# Design review: an antibody Fv against a ubiquitin-like protein

Target, a ubiquitin-like protein from Clupeocephala (possibly one domain of it): MTSQRDLDTVNLRLILVSGKTQDFTFSPNDSATDIARHVFENWPAGWEEESVSSPSILRLIFQGRFLHGNVTLGALKLPPGRTTVMHLVARETLPEPNSHGQRNREKTTESSCCLLL

Starting design, an antibody Fv with heavy chain (HC) and light chain (LC): VH: EVQLLESGPGLVKPSQTLSLTCTVSGGSVSDGTYIWSWIRQHPGKGLEWIGYIYGSGSTNYNPSLKSRVAMSVDTSKNQFSLTLSSVTAADTAVYYCARGGRVYRFFGIWGQGTLVTVSS VL: DIQMTQSPSSLSASVGDRVTIACRASQSVRSRLNWYQQKPGKAPKLLIYAADWLRSGVPSRFSGSGSGTDFTLTISSVRPEDFATYFCQQDYSSVITFGQGTKVDIK

Computed backbone of the complex, before any changes:
């Protein structure tokens, strides 16, 4: 019996730059990386033109900010039972500091607050 | 929890038609996110893709089998099916049904497989 | 059809060994390359998609690399449950093809 399971789910509406939308259901334990993987694995019909080469290109924007890959939905303290809107964007539409990189043995020198504007 | 289960006869005589059905549970065969595929494996050998079908009934077949293959969807029973006509001993294999993505066609969900032997 | 060729066809390894398996496509499949594990009597199990992305629940000792025509599956430290046959598969073409398989046996 799990009649309280609806309180353990997070409903997201993902919006693409093109304006297309799709609703997904996740758990509070799902990270931004988990969401990107799930969306890639279950790429919606009608999103063919927006397809990407890998999940790593997909980024979530919530309240105007990129979510770091480790951020879980539970950490965002979202209202249960309500659909939360986020944007799903391809990373190649934004400047990427790591794109300059010699990535061999290079470590990120900043915490998770790297600015891309 | 999407699960797939193959059903059909395990023994078919040469020149007859092999018929298999895959029952989908925990999901809908008409979900436009996915393709529904048949893949076979000859004894001691690798995997051969037979074809896939969309929930709409549109199909895409392996060109080497296309003249003998037909696939269909029954949305009321939540099933998709394979027929392979004019079988020979070379069609003896384990037959799997599998679900893949419509756009990214990797197969994350497989049935357990069913052996079909073609023998007189 | 895009032909997928795996090498080696078989190999023997001891527990703890690093294992590498190659897959070569007859033409570029970009990153549309997937890897499966199959144990005797069982259906294949998807391990890696998009060349290098581990499916959820797959141990981190598995990794994939490559793009274009040349791809590699690596098991960094093989465990007893990893002795199986491995297949690559491309989904770049609408005509799906698999490699012939690489059997990894215990030494």

Residues are numbered sequentially along each chain as shown. Every structure here is modelled, and every verdict on binding is a prediction read from the modelled interface, not a measurement.

## The target surface and the starting contacts

The site combines helical residues, chiefly target Arg37, Phe40, Glu41, Glu48 and Pro55, with loop residues from Asn42 to Ala45 and from Ser51 to Ser54. It therefore offers aromatic surface at Phe40 and Trp43, flanked by the acidic side chains of Glu41 and Glu48.

In the starting design, the HC CDR-H3 loop covers much of this surface. HC Arg102 pairs with target Glu48, HC Val103 and Tyr104 lie against Trp43, and HC Phe106 rests on Phe40 and Glu41. In CDR-H1, HC Thr33 and Tyr34 reach target Asn42. From the other chain, LC Tyr49, Ala50 and Trp53 cover Phe40, Glu41 and the region around Pro55.

Each design below is built from the best design so far and compared with it.

## The LC CDR-L2 loop

The first design carries two replacements in CDR-L2, LC p.Ala50Ile and LC p.Trp53Tyr. Predicted binding is greatly reduced, so the starting design remains the best design so far. Before the change, LC Ala50 touches target Phe40 and Ser54, while LC Trp53 lies against Arg37, Pro55 and Ser56. Afterwards, the model finds no reliable placement for either new side chain. Ile is bulkier than Ala, which may disturb a close fit, but the paired design cannot say which replacement does the harm.

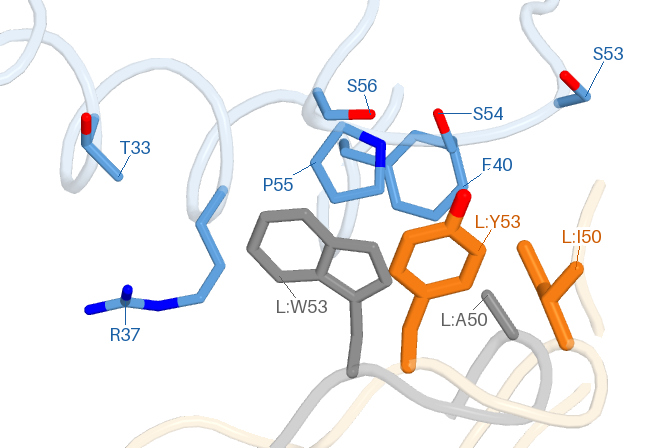
LC p.Ala50Ile and p.Trp53Tyr near target Phe40, Ser54 and Pro55, with old side chains gray, new ones orange and target residues blue. The close-ups each come from a single predicted structure, whose polar contacts are dashed; a bond that most other predictions lack is treated as absent in the text.

## The HC CDR-H3 loop

The next design has a single replacement, HC p.Val103Leu. It is predicted to bind much worse, and the starting design is kept. HC Val103 sits against target Trp43 and the side chain of Glu48; with Leu, the modelled complex no longer settles into a dependable arrangement. Both residues are nonpolar, so the likelier issue is the size and shape of the side chain rather than its polarity.

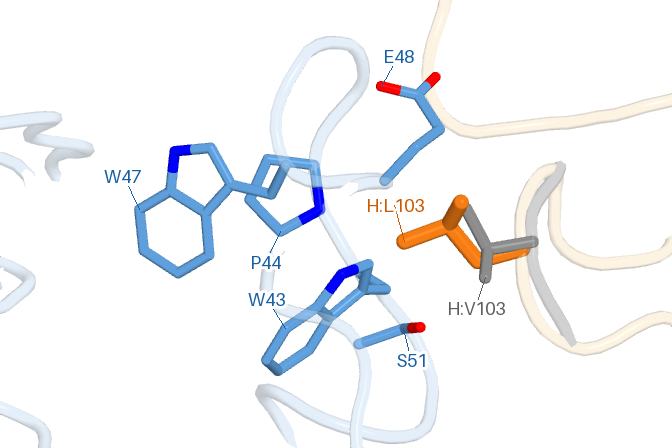
HC p.Val103Leu beside target Trp43 and Glu48, with the variant laid onto the earlier design's pose.

One residue earlier in the loop, the replacement is HC p.Arg102Lys. The modelled interaction gets much weaker, and the starting design again stays in place. HC Arg102 rests on target Ala45 and forms a salt bridge with Glu48, whereas Lys102 has no trustworthy position in the model. Because Lys is also positively charged, charge alone does not seem to be enough here; the different shape of the Arg side chain may matter too.

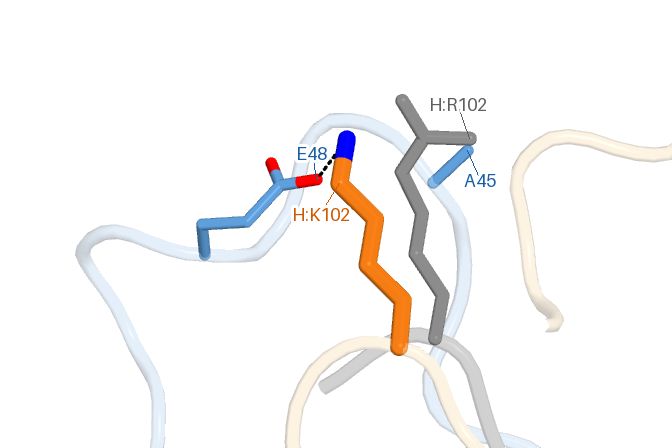
HC p.Arg102Lys near target Ala45 and Glu48.

Further along the loop comes HC p.Tyr104His. This replacement is predicted to boost binding, and the design carrying it becomes the best design so far. HC Tyr104 covers target Phe40, Trp43, Ser51 and Val52, and its side chain hydrogen-bonds to the backbone of Val52. His104 keeps only the packing on Phe40 and Trp43, and LC Ala50 also loses its touch on Ser54. The contacts do not explain the gain, since the modelled interface has become smaller. What the two side chains share is an aromatic ring held against Phe40 and Trp43.

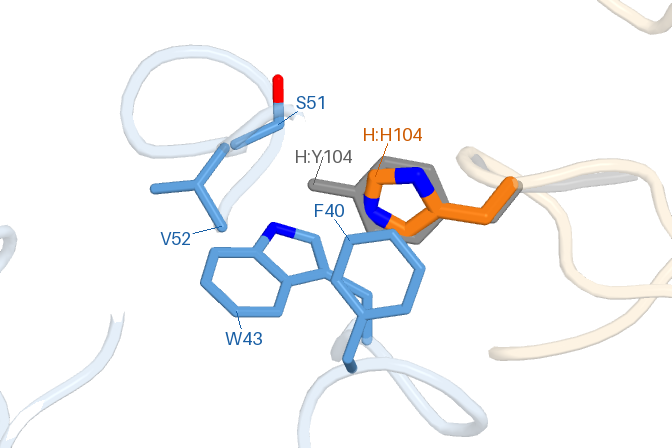
HC p.Tyr104His over target Phe40, Trp43, Ser51 and Val52.

## The LC CDR-L2 loop, revisited

With HC His104 in place, the next replacement is LC p.Arg55Lys. The modelled interaction gets stronger, and this design is carried forward. LC Arg55 has no lasting contact with the target, but Lys55 lies against target Glu41 and forms a salt bridge with it. That new pairing of opposite charges plausibly contributes to the gain. Arg carries the same charge, so what differs is whether the side chain engages Glu41 in the model.

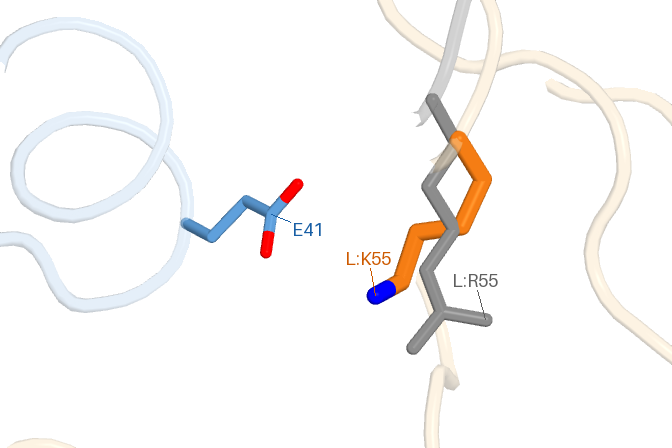
LC p.Arg55Lys beside target Glu41.

In the same loop, the next design has LC p.Trp53Thr. It is predicted to bind better, and it takes over as the best design so far. In the preceding design, LC Trp53 covers target Pro55 and Ser56; Thr53 retains only Pro55, and the whole modelled pose shifts. The lost contact does not account for the improvement. The shift may matter more than anything Thr does locally, but the model does not settle this.

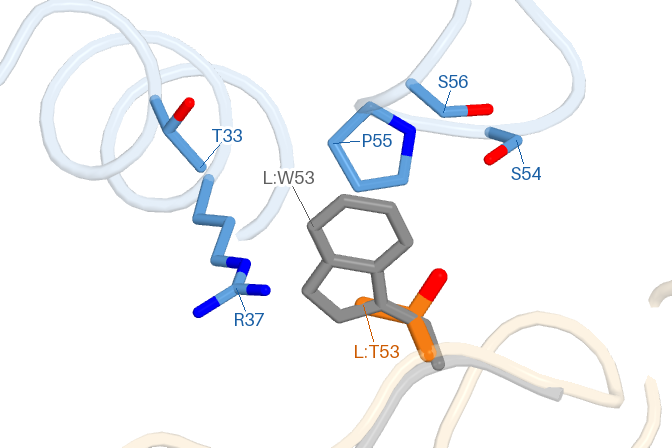
LC p.Trp53Thr near target Pro55 and Ser56.

## CDR-H1, CDR-H3 and the LC framework

The next design pairs HC p.Gly32His in CDR-H1 with HC p.Phe106Thr in CDR-H3. Predicted binding drops sharply, and the best design so far is unchanged. HC Gly32 only grazes target Ala45, while HC Phe106 lies across Phe40 and Glu41. Neither replacement has a position the model can support. Thr is smaller than Phe and lacks its aromatic ring, which could cost cover over Phe40, but His32 arrives in the same design and may share the blame.

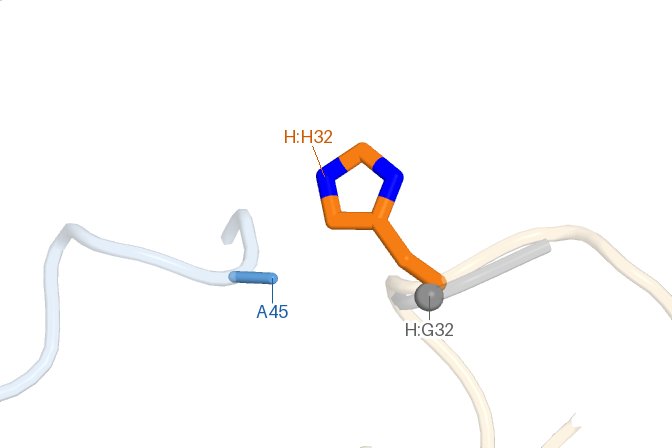
HC p.Gly32His near target Ala45, with the variant laid onto the earlier design's pose.

Another pair spans both chains: HC p.Arg99Gly in CDR-H3 and LC p.Tyr49His in the framework. This design is predicted to bind much worse and is set aside. HC Arg99 has only a marginal touch on target Asn42. LC Tyr49 does far more, lying against Phe40, Glu41 and Pro55 and hydrogen-bonding to Glu41. With both residues replaced, the model gives no credible interface. His may not match the combination of a large ring and a hydroxyl that Tyr offers, though the two effects cannot be separated.

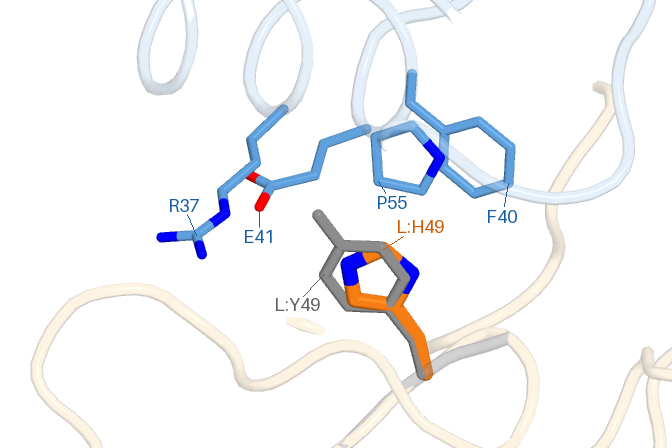
LC p.Tyr49His near target Phe40, Glu41 and Pro55, with the variant laid onto the earlier design's pose.

Two glycines change in the following design, through HC p.Gly32Glu in CDR-H1 and HC p.Gly108Ile in CDR-H3. Together they are predicted to improve binding, and both are carried forward. Glu32 makes the same faint contact with target Ala45 that Gly32 made. Ile108 now rests on target Glu41, where Gly108 had no lasting contact. The added side chain at position 108 is a plausible source of the gain, but no design tests it alone.

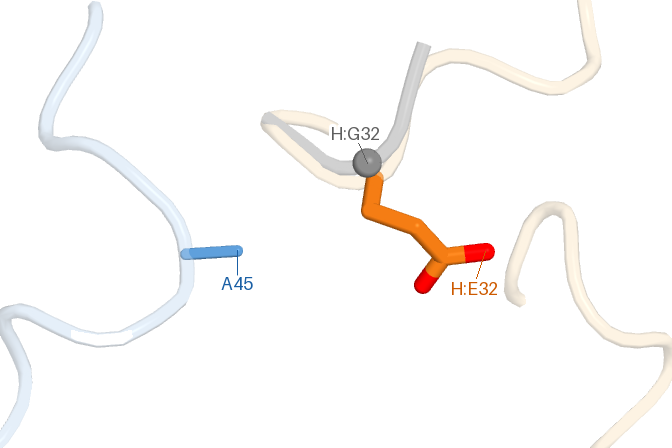
HC p.Gly32Glu near target Ala45.

## HC position 106

Here the single replacement is HC p.Phe106Trp. The modelled interaction gets much weaker, and the best design so far holds. HC Phe106 covers target Phe40 and Glu41, but Trp106 cannot be placed with confidence. Since Trp is larger than Phe and still aromatic, the space available is a more likely limit than the lack of a ring.

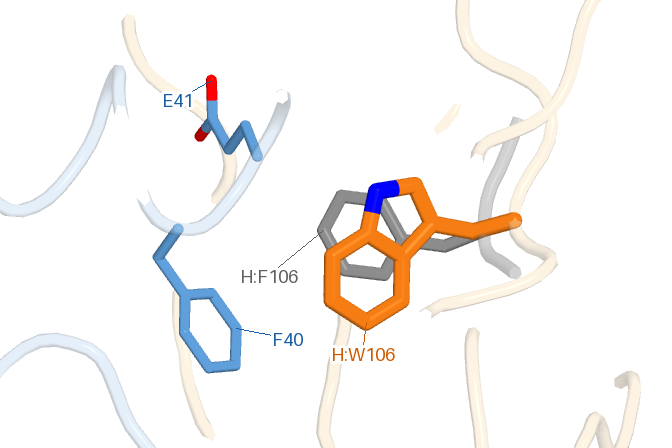
HC p.Phe106Trp near target Phe40 and Glu41.

The same position is then changed by HC p.Phe106Tyr. This too is predicted to diminish binding by a large margin, and Phe106 stays. Tyr106 still lies on target Phe40 but loses Glu41. Tyr is Phe with an added hydroxyl, so the position appears sensitive even to a small, polar addition.

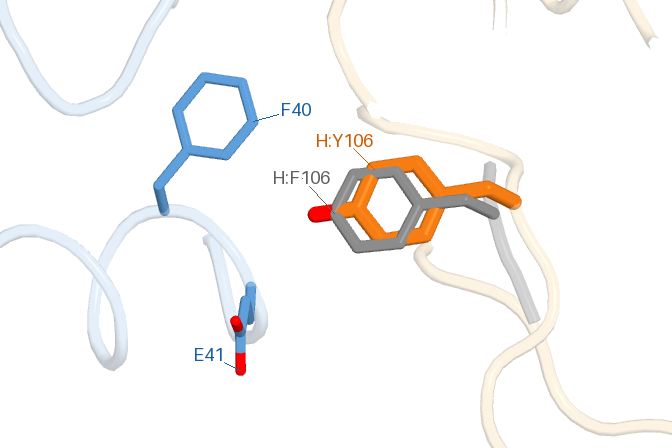
HC p.Phe106Tyr near target Phe40 and Glu41.

## Contacts around target Asn42, Phe40 and Glu41

The next design joins HC p.Tyr34Gln in CDR-H1 to LC p.Lys55Arg in CDR-L2. Predicted binding is greatly reduced, and neither replacement is kept. Gln34 preserves the hydrogen bond that HC Tyr34 makes to target Asn42. Arg55, by contrast, loses the packing and salt bridge that Lys55 makes with target Glu41. Losing that charge pairing fits the weaker prediction, but Gln34 may also contribute despite its retained hydrogen bond.

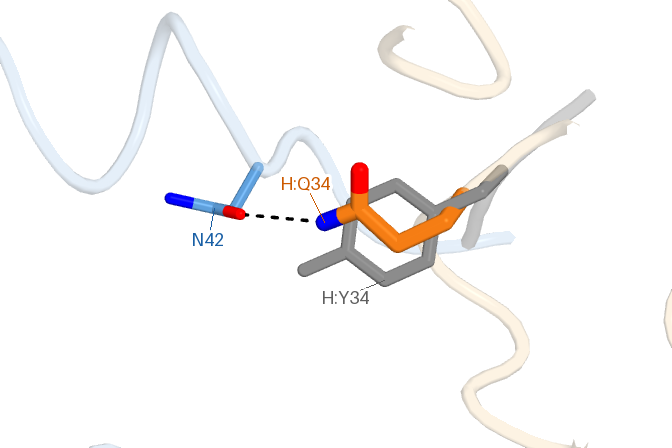
HC p.Tyr34Gln near target Asn42.

HC p.His104Ala in CDR-H3 and LC p.Ser31His in CDR-L1 come next. The design is predicted to bind worse, and the best design so far remains. HC His104 packs on target Phe40 and Trp43, and its side chain hydrogen-bonds to the backbone of Phe40; Ala104 keeps only the packing on Phe40. LC His31 gains no more than a glancing touch on Ser53, and HC Val103 loses Glu48. The small, nonpolar Ala cannot replace the ring or the hydrogen bond of His, a likely but unisolated cause.

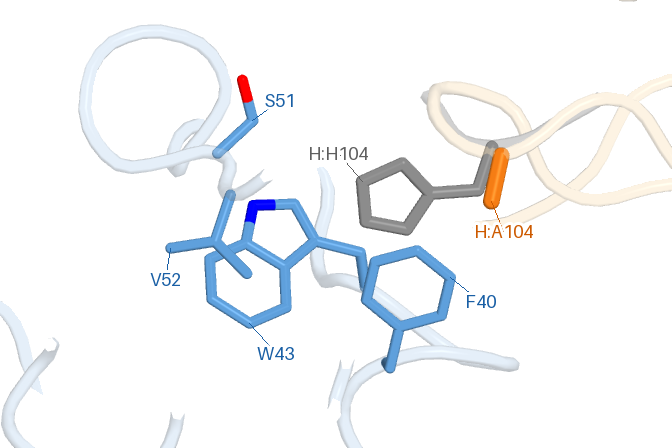
HC p.His104Ala near target Phe40 and Trp43.

The last design combines HC p.Tyr34His with LC p.Tyr49Glu. Its modelled interaction is far weaker, and it is not carried forward. HC Tyr34 hydrogen-bonds to target Asn42, and LC Tyr49 holds Phe40, Glu41 and Pro55; no convincing pose supports either replacement. A negative Glu49 is probably unwelcome beside target Glu41, though His49 fares badly as well, so charge cannot be the whole story.

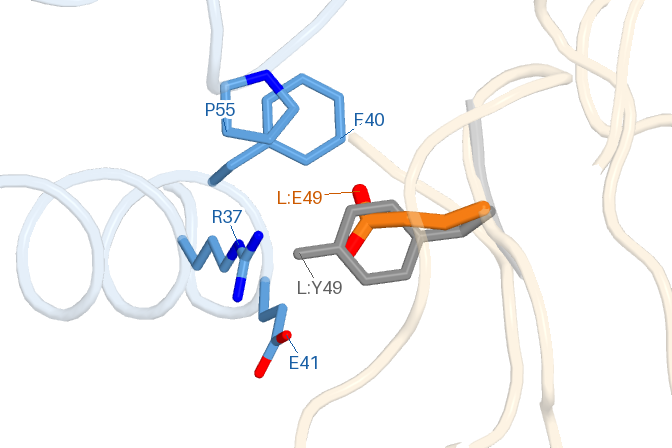
LC p.Tyr49Glu near target Phe40, Glu41 and Pro55, with the variant laid onto the earlier design's pose.

## The final interface

The overall best design carries HC p.Gly32Glu, p.Tyr104His and p.Gly108Ile with LC p.Trp53Thr and p.Arg55Lys: VH: EVQLLESGPGLVKPSQTLSLTCTVSGGSVSDETYIWSWIRQHPGKGLEWIGYIYGSGSTNYNPSLKSRVAMSVDTSKNQFSLTLSSVTAADTAVYYCARGGRVHRFFIIWGQGTLVTVSS VL: DIQMTQSPSSLSASVGDRVTIACRASQSVRSRLNWYQQKPGKAPKLLIYAADTLKSGVPSRFSGSGSGTDFTLTISSVRPEDFATYFCQQDYSSVITFGQGTKVDIK

It is predicted to bind far better than the starting design, and its modelled interface is confident. Whether it binds in reality is unknown.

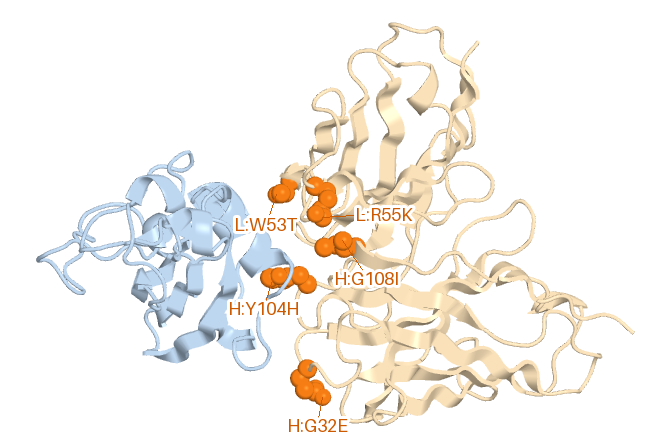
The whole final complex, with the target pale blue, the binder pale orange and the side chains that differ from the start as orange spheres.

## What this target wants from a binder

The predictions favor an aromatic center with well-placed positive charge around it. At HC position 106, Phe suits target Phe40 and Glu41; Trp and Tyr each fail alone, and Thr fails in a pair. At HC position 104, His is preferred to Tyr, while Ala does worse alongside another change. HC Val103 is best left alone, given the large predicted loss with Leu.

Charge needs the right side chain as well as the right sign. HC position 102 favors Arg opposite target Glu48, whereas LC position 55 favors Lys opposite Glu41. Exchanging these two residues as if they were equivalent is best avoided.

LC Tyr49 appears valuable for its reach across Phe40, Glu41 and Pro55, and HC Tyr34 for its contact with Asn42, but their replacements were tested only in pairs. LC position 53 accepts Thr, and LC Ala50 is safest kept small, though the evidence against Ile is also paired. A nonpolar side chain at HC position 108 looks promising beside Glu41, with its share of the gain still unseparated from that of Glu32.

Contact number is a poor guide by itself: some predicted gains come with fewer contacts. The predictions favor keeping the central residues and changing the edges one at a time.